The target is an Ig-like domain-containing protein from Pseudomonadota.

Target sequence: MTNTVPVADGEIVTTPEDTAIGGELLTNDRDPDGDPLHIAGFTVGGQTYQPGDTARLPGVGALTVNRDGSYRFTPVADWNGTAPVVTYTVSDGNDGGTATALLVITVT

Starting nanobody, numbered sequentially like the target: DVQLQASGGGSVQAGGSLRLSCVASQNISRFLILGWYRQVPGSQRERVALIALDEIHYAGSVEGRFTISRDNAKNSIYLQMNNLKPEDSAVYYCRARSPNDYWGQGTQVTVSS

A model of the two together, with the target as the first chain:
Amino acid sequence: MTNTVPVADGEIVTTPEDTAIGGELLTNDRDPDGDPLHIAGFTVGGQTYQPGDTARLPGVGALTVNRDGSYRFTPVADWNGTAPVVTYTVSDGNDGGTATALLVITVT
Amino acid sequence: DVQLQASGGGSVQAGGSLRLSCVASQNISRFLILGWYRQVPGSQRERVALIALDEIHYAGSVEGRFTISRDNAKNSIYLQMNNLKPEDSAVYYCRARSPNDYWGQGTQVTVSS
């Protein structure tokens, strides 16, 4: 029996200026074998974070990505633009069972 | 509406090279993520390569062998595929993403041993 790696693709989300946004990253990604998925880490602004950490992006906002796939982004006041690309690692808990995906956040 | 036209597929022997092209009907500078995907019959489409803003990401199975690029002046996205292997055989699709999601029709790549 061969363990199948998770399938991860990512997403693009948009929020109005001054408006926090949250969501679920793992609903678009799934393990073909049905194994539970979790976030093993994320990278944004050139730095790597553990799940549950808050990445503070000067002039942009704050981002938390949790192990269960939930996330929240709070833009700084009066800013619009595109945040640095978020790369997150999805794991099925097995050796070699990881994949990376992207989250692009735009603030209008 | 945006149309994507993929081309450049074909048959090659293992070790060979192909260059895929995808021409968009509108300026590709408007898209947040551009990429190439592939699908073998009976399997899910898999990500091959993406350009997200200024970042480039590859599937591990193709890293070091494939190169994605873009030419905004020609509204085109390319995939240079070197050192091709039989397991690279698939239909390759280009994709352009903004809030909207657009796919090309696909181009077949067949690599024989």
């Amino acid at each position: 029996m061969t363990n199948t790696v998770p399938v991860a693709d990512g997403e693009i989300v948009t929020t109005p200026e001054d408006t926090a946004i949250g969501g679920e990253l793992l609903t678009n990604d799934r393990d073909p074998d049905g194994d539970p998925l979790h976030i093993a880490g994320f990278t944004v602004g050139g730095q790597t974070y553990q799940p549950g950490d808050t990445a503070r992006l000067p002039g942009v906002g704050a981002l938390t990505v949790n192990r269960d796939g939930s996330y929240r982004f709070t833009p700084v006041a009066d800013w619009n633009g595109t945040a640095p690309v978020v790369t997150y690692t999805v794991s099925d808990g097995n050796d070699g069972g990881t994949a990376t995906a992207l989250l692009v956040i735009t603030v209008t | 509406d945006v149309q994507l036209q993929a081309s450049g597929g074909g048959s090659v022997q293992a070790g060979g090279s192909l260059r895929l092209s995808c021409v968009a009907s509108q300026n590709i500078s408007r898209f947040l993520i551009l990429g190439w995907y592939r699908q073998v019959p009976g399997s899910q489409r898999e990500r091959v390569a993406l350009i997200a803003l200024d970042e480039i990401h590859y599937a591990g199975s193709v890293e070091g062998r494939f190169t994605i690029s873009r030419d905004n002046a020609k509204n085109s996205i390319y995939l240079q595929m070197n050192n091709l292997k039989p397991e690279d055989s698939a239909v390759y699709y280009c994709r352009a993403r903004s809030p909207n999601d657009y796919w090309g029709q696909g181009t077949q790549v067949t690599v024989s041993s």

All structures and changes in binding described here are predictions, not measurements.

The first round makes Glu55Leu/His57Thr in the binder's CDR2, where Glu55 grazes target Val85 and Thr87 and His57 rests on target Leu102. Modelled binding rises, and the variant becomes the current lead. Leu55 settles against Val85, while Thr57 keeps the Leu102 contact. Removing a charge beside a valine plausibly helps, although neither substitution can be credited alone.

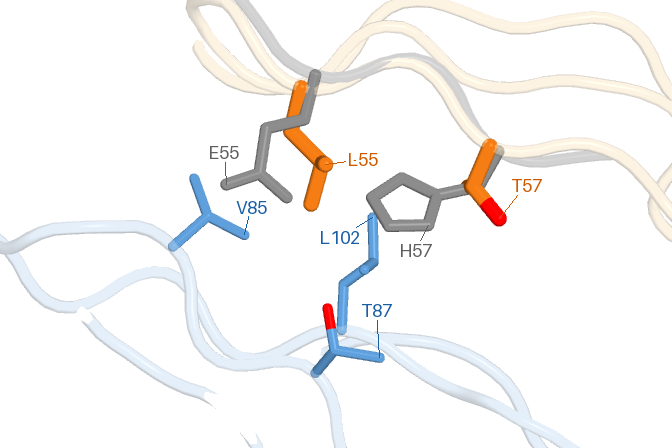
Glu55Leu/His57Thr, with old side chains in gray, new ones in orange, and target Val85, Thr87 and Leu102 in blue. These views use one predicted model apiece and draw its polar contacts as dashes; the text counts only contacts that most of the models share.

Round two introduces Ala52Val/Thr57Tyr, replacing CDR2 residues that lie against target Val85 and Leu102, respectively. This binder should bind far less avidly than the current lead. No reliable pose emerges; both side chains grow, so crowding is a possible cause.

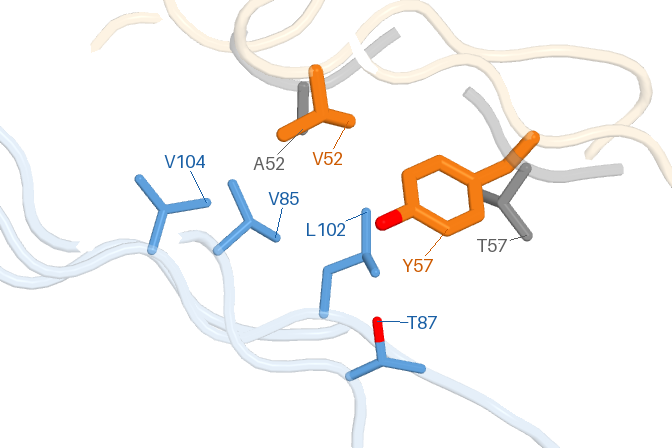
Ala52Val/Thr57Tyr beside target Val85, Thr87, Leu102 and Val104.

In round three, Thr57Gly removes the binder side chain that meets target Leu102. The variant is predicted to underperform the current lead by a wide margin. Its placement is uncertain, but in this setting threonine may supply needed packing or backbone restraint.

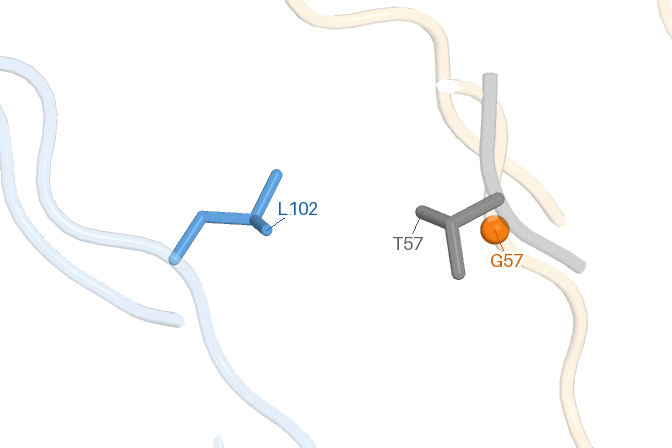
Thr57Gly beside target Leu102.

Round four tests Leu53Phe/Arg97Gly. Binder Leu53 touches target Val85, and Arg97, in CDR3, hydrogen-bonds to the backbone of target Gly10. The expected effect on affinity is strongly detrimental. With no dependable structure, the bulkier ring and the missing hydrogen bond both remain possible causes.

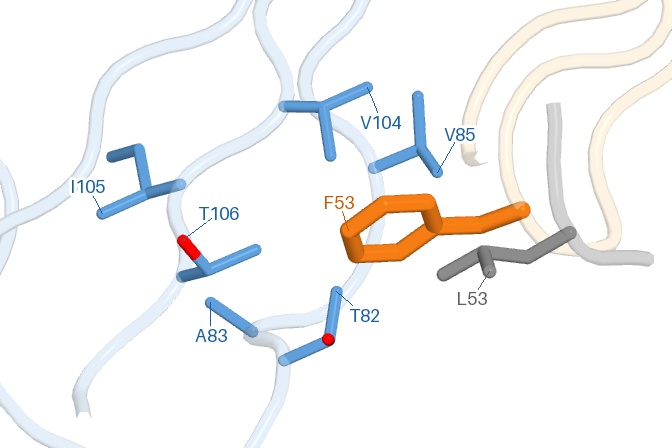
Leu53Phe, laid onto the earlier design's pose, near target Thr82, Val85 and Val104.

Round five applies Ala52Val alone, at the binder's contact with target Val85. Computed binding drops sharply. The complex cannot be modelled with confidence, but the result suggests little room for a branched side chain here. This substitution could by itself account for the loss in round two.

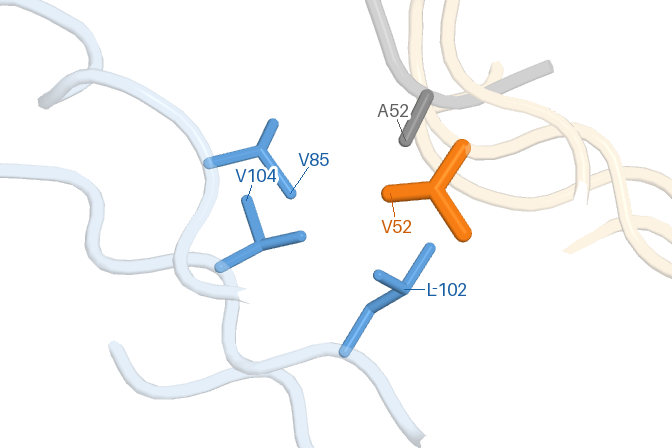
Ala52Val among target Val85, Leu102 and Val104.

Round six makes Leu32Tyr in CDR1, where the leucine nestles against target Ile12, Val104 and Thr106. The binder should hold the target less avidly than the current lead does. No trustworthy pose results; a large ring with a hydroxyl may fit this mostly nonpolar patch poorly.

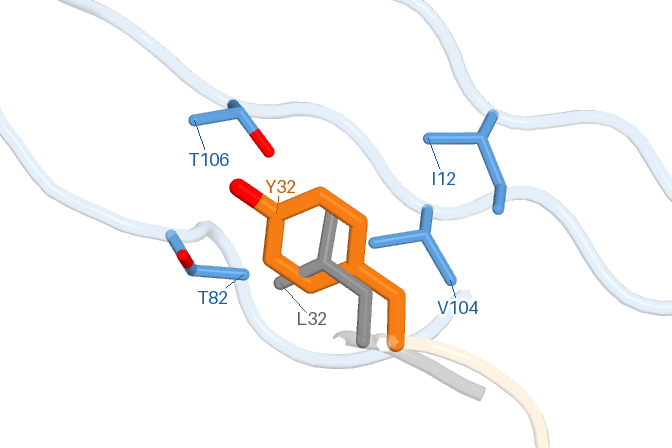
Leu32Tyr facing target Ile12, Val104 and Thr106.

In round seven, Arg95Asn replaces a CDR3 arginine that forms a salt bridge with target Asp9. The variant roughly matches the current lead in predicted binding and is not carried forward. Asn95 finds no stable partner, while binder Ile33 gains contact with target Gly10 and binder Leu32 leaves target Thr106. The salt bridge appears dispensable here, or its loss is offset by repacking.

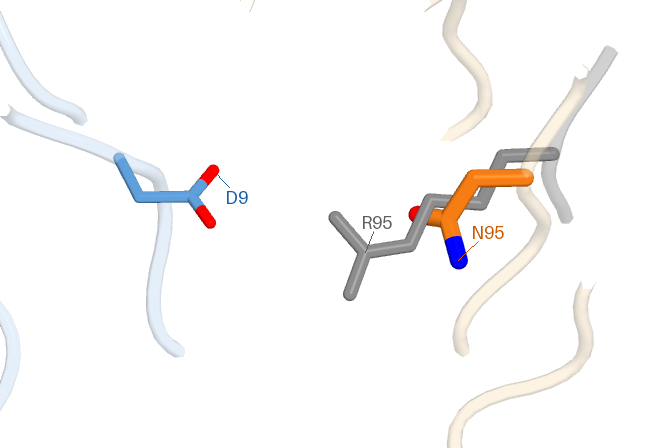
Arg95Asn beside target Asp9.

Round eight tests Leu32Ile, again changing the binder residue that covers target Ile12, Val104 and Thr106. The predicted effect on affinity is detrimental. Ile32 keeps Ile12 and Val104 but misses Thr106, and binder Arg97 gains a hydrogen bond to the backbone of target Asp9. Since the isomers are similarly hydrophobic, leucine's shape probably matters.

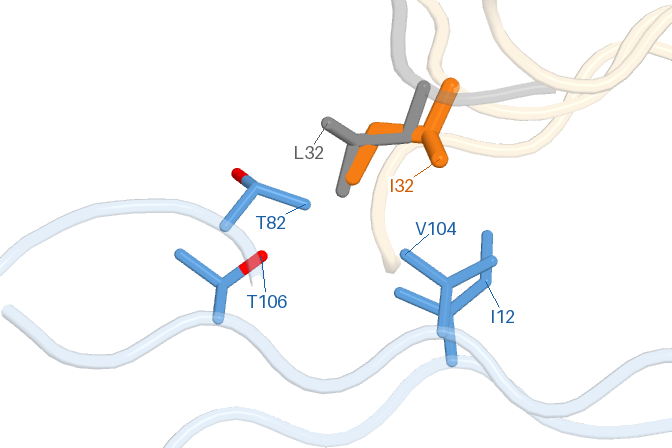
Leu32Ile facing target Ile12, Val104 and Thr106.

Round nine makes Leu50Asp at a CDR2 residue lying against target Leu102. Binding rises in the model, and this design becomes the current lead. Asp50 sits near the like charge of target Asp9, which would ordinarily be unfavorable, so its own contacts do not explain the gain. A new hydrogen bond from the binder's framework Arg47 to the backbone of target Ala8 may contribute.

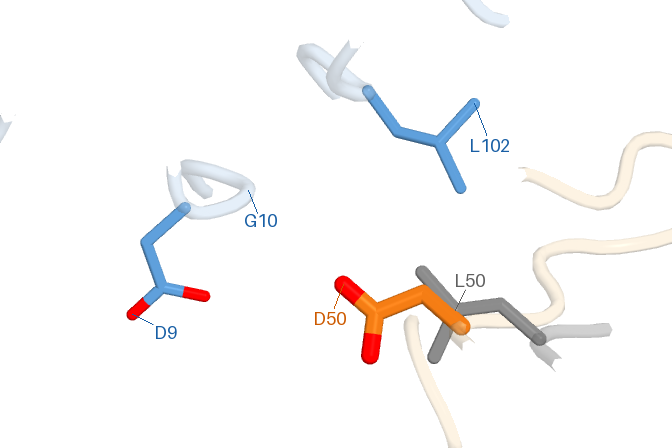
Leu50Asp near target Asp9, Gly10 and Leu102.

Round ten introduces Thr57Gly/Ser98Ile. Binder Thr57 now lies along target Thr100, Ala101 and Leu102, and Ser98 in CDR3 brushes target Ile12. The variant should bind less avidly than the current lead. Neither new residue holds a lasting contact, suggesting that threonine's packing is lost without compensation.

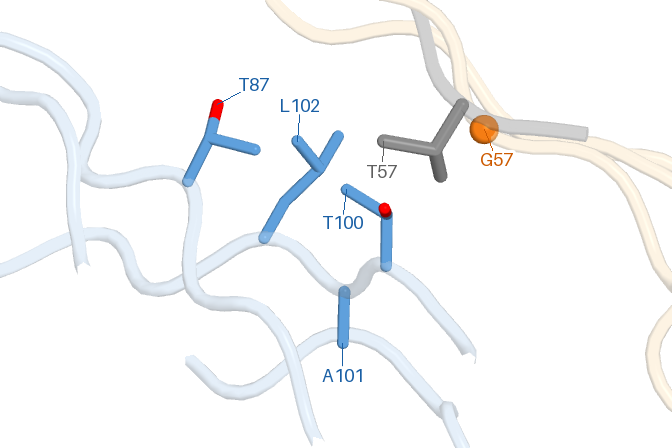
Thr57Gly near target Thr100, Ala101 and Leu102.

Round eleven isolates Thr57Gly, removing the same side chain from target Thr100, Ala101 and Leu102. This binder is predicted to underperform the current lead. Gly57 only skims Thr100 and Leu102, and binder Leu32 loses target Thr106. New contacts from binder Arg47 to target Ala8 and binder Asp50 to target Leu102 apparently do not make up the difference.

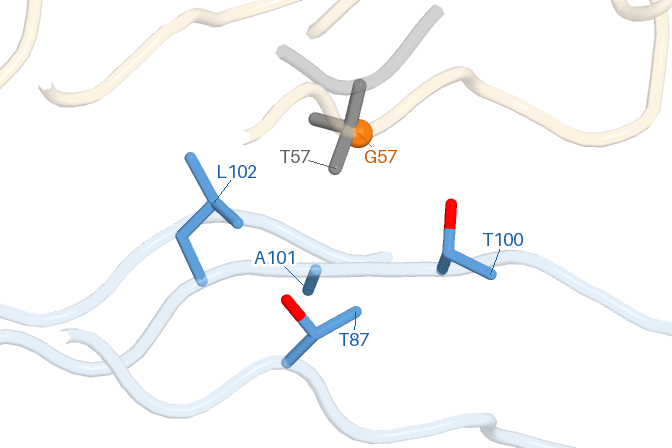
Thr57Gly with target Thr87, Thr100, Ala101 and Leu102.

In round twelve, Thr57His restores the binder's starting residue opposite the same stretch of target strand. The computed effect on affinity is detrimental. His57 touches and hydrogen-bonds to target Thr100, but binder Tyr37 loses its packing against target Asp9, and binder Arg47 its bond to target Ala8. The ring may shift the binder enough to loosen these framework contacts.

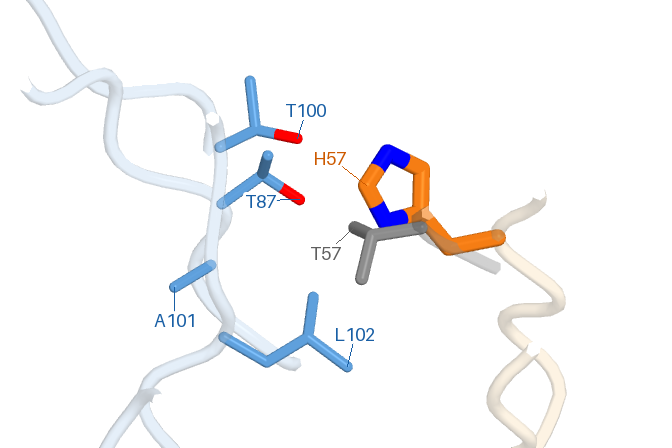
Thr57His near target Thr100, Ala101 and Leu102.

Round thirteen tests Thr57Tyr/Pro99Leu, changing that threonine along with a CDR3 proline that scarcely reaches target Thr14. Predicted binding drops steeply. No convincing pose is found. Tyrosine may be too large for the site, but it has not been tested alone, and losing proline could also reshape CDR3.

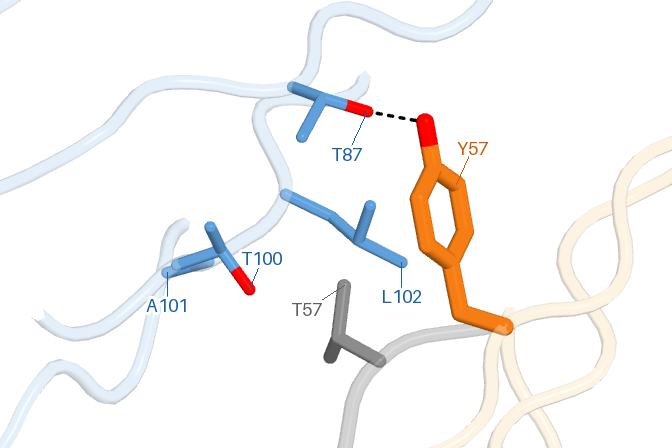
Thr57Tyr near target Thr100, Ala101 and Leu102.

Round fourteen makes Leu32Val/Arg97Tyr. Binder Leu32 contacts target Ile12, Val104 and Thr106, while Arg97 now pairs with target Asp9 as well as bonding to the Gly10 backbone. This design should bind much less avidly than the current lead. Its pose is unresolved, but valine's shorter reach and tyrosine's lack of positive charge could each contribute.

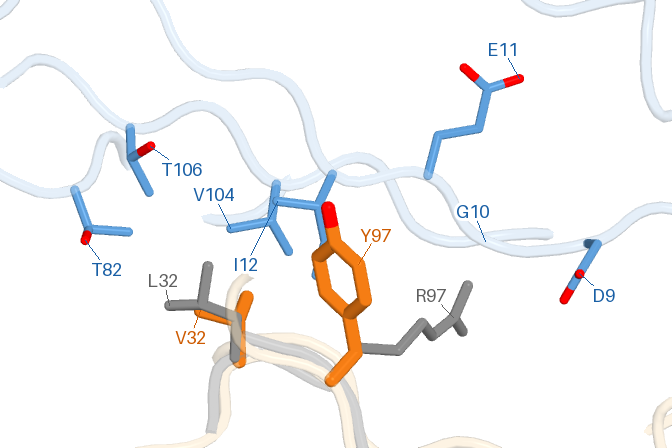
Leu32Val/Arg97Tyr, laid onto the earlier design's pose, near target Asp9, Gly10, Ile12 and Val104.

In round fifteen, Ala52Glu/Arg97Leu replaces the binder alanine against target Val85 and the arginine engaging target Asp9 and Gly10. The variant falls far short of the current lead in modelled binding. It cannot be placed reliably. Glutamate plausibly brings bulk and charge to a tight nonpolar site, and leucine cannot reproduce arginine's polar bonds.

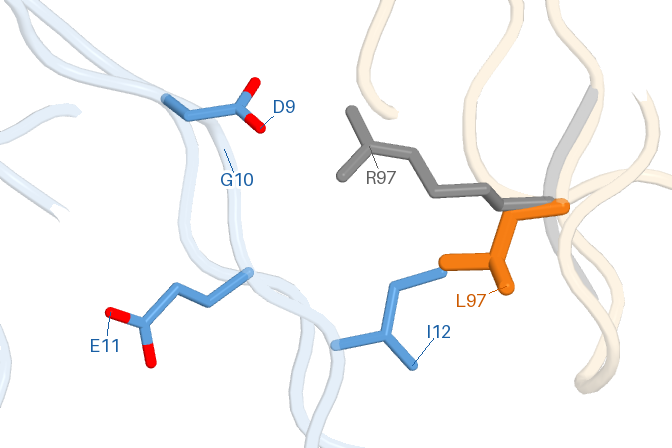
Arg97Leu, laid onto the earlier design's pose, near target Asp9, Gly10, Glu11 and Ile12.

Round sixteen introduces Leu55Ala/Tyr58Val in CDR2, where Leu55 touches target Val85 and Tyr58 has no consistent target partner. The expected effect on affinity is beneficial, and both substitutions join the current lead. Ala55 still meets Val85, and Val58 makes no sustained contact. Binder Ile33 gains target Gly10, while binder Tyr37 loses its packing against target Asp9. Smaller side chains may let CDR2 seat better, though their contributions cannot be separated.

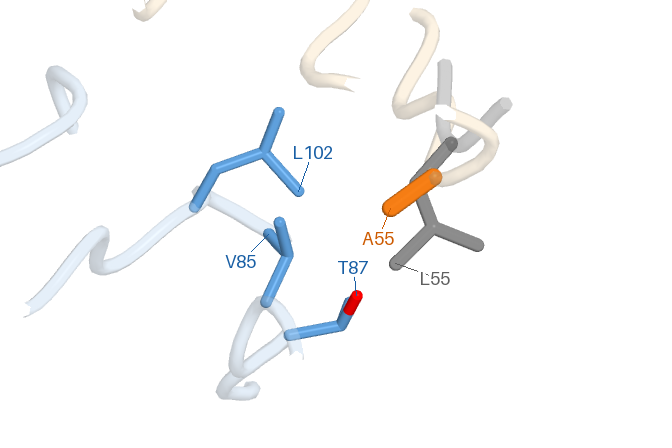
Leu55Ala beside target Val85, Thr87 and Leu102.

Round seventeen applies Thr57Gly to this lead, whose threonine still lies along target Thr100, Ala101 and Leu102. Modelled binding rises, and the substitution is kept. Gly57 only grazes those residues, but binder Tyr37, Arg47 and Asp50 gain packing against target Asp9, Ala101 and Leu102, respectively. The background differs from that of round eleven only by Leu55Ala/Tyr58Val, so glycine may permit a closer approach once its neighbors are smaller.

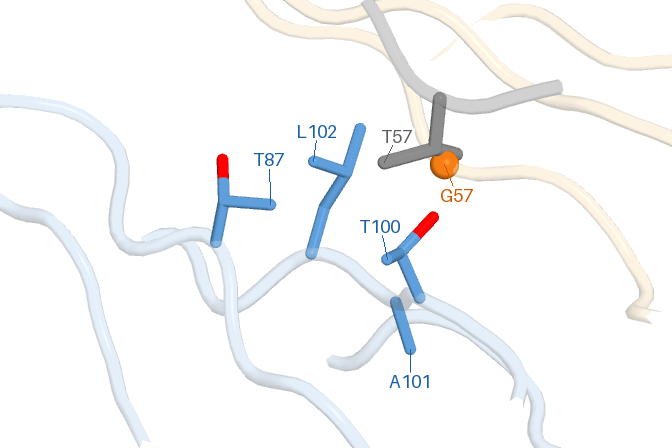
Thr57Gly opposite target Thr100, Ala101 and Leu102.

The best design overall carries Leu50Asp/Glu55Ala/His57Gly/Tyr58Val. It is predicted to bind far better than the starting nanobody, through a confidently modelled interface.

Final sequence: DVQLQASGGGSVQAGGSLRLSCVASQNISRFLILGWYRQVPGSQRERVADIALDAIGVAGSVEGRFTISRDNAKNSIYLQMNNLKPEDSAVYYCRARSPNDYWGQGTQVTVSS

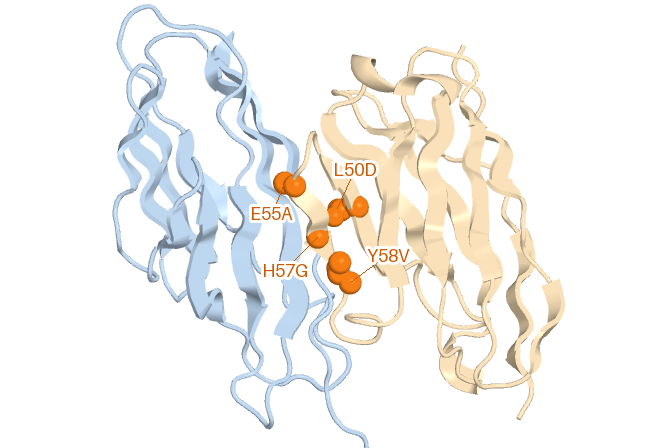
The final complex, with the target in pale blue, the binder in pale orange, and side chains that differ from the start as orange spheres.

The predictions favor a binder that covers the target's nonpolar strand surface with closely fitting aliphatic side chains. Binder Leu32 and Ile33 meet target Ile12 and Val104, with leucine preferred over isoleucine or tyrosine at 32. Against target Val85, alanine suits binder position 52 and suffices at 55.

Polar contacts complete the modelled interface. Binder Tyr37, Arg95 and Arg97 engage target Asp9, and Arg97 also bonds to the backbone of target Gly10. Arg95 tolerates asparagine where tested, whereas every variant lacking Arg97 fares much worse, though always with a second substitution. Binder Arg47 bonds to the backbone of target Ala8 and Thr100, and the backbone of binder Val58 pairs with Thr100. Aspartate is favored over leucine at binder position 50 despite the nearby like charge.

The predictions argue against enlarging binder position 52 or placing a ring at 57. At 57 they favor threonine alongside Leu55 and Tyr58, and glycine only together with the smaller Ala55 and Val58.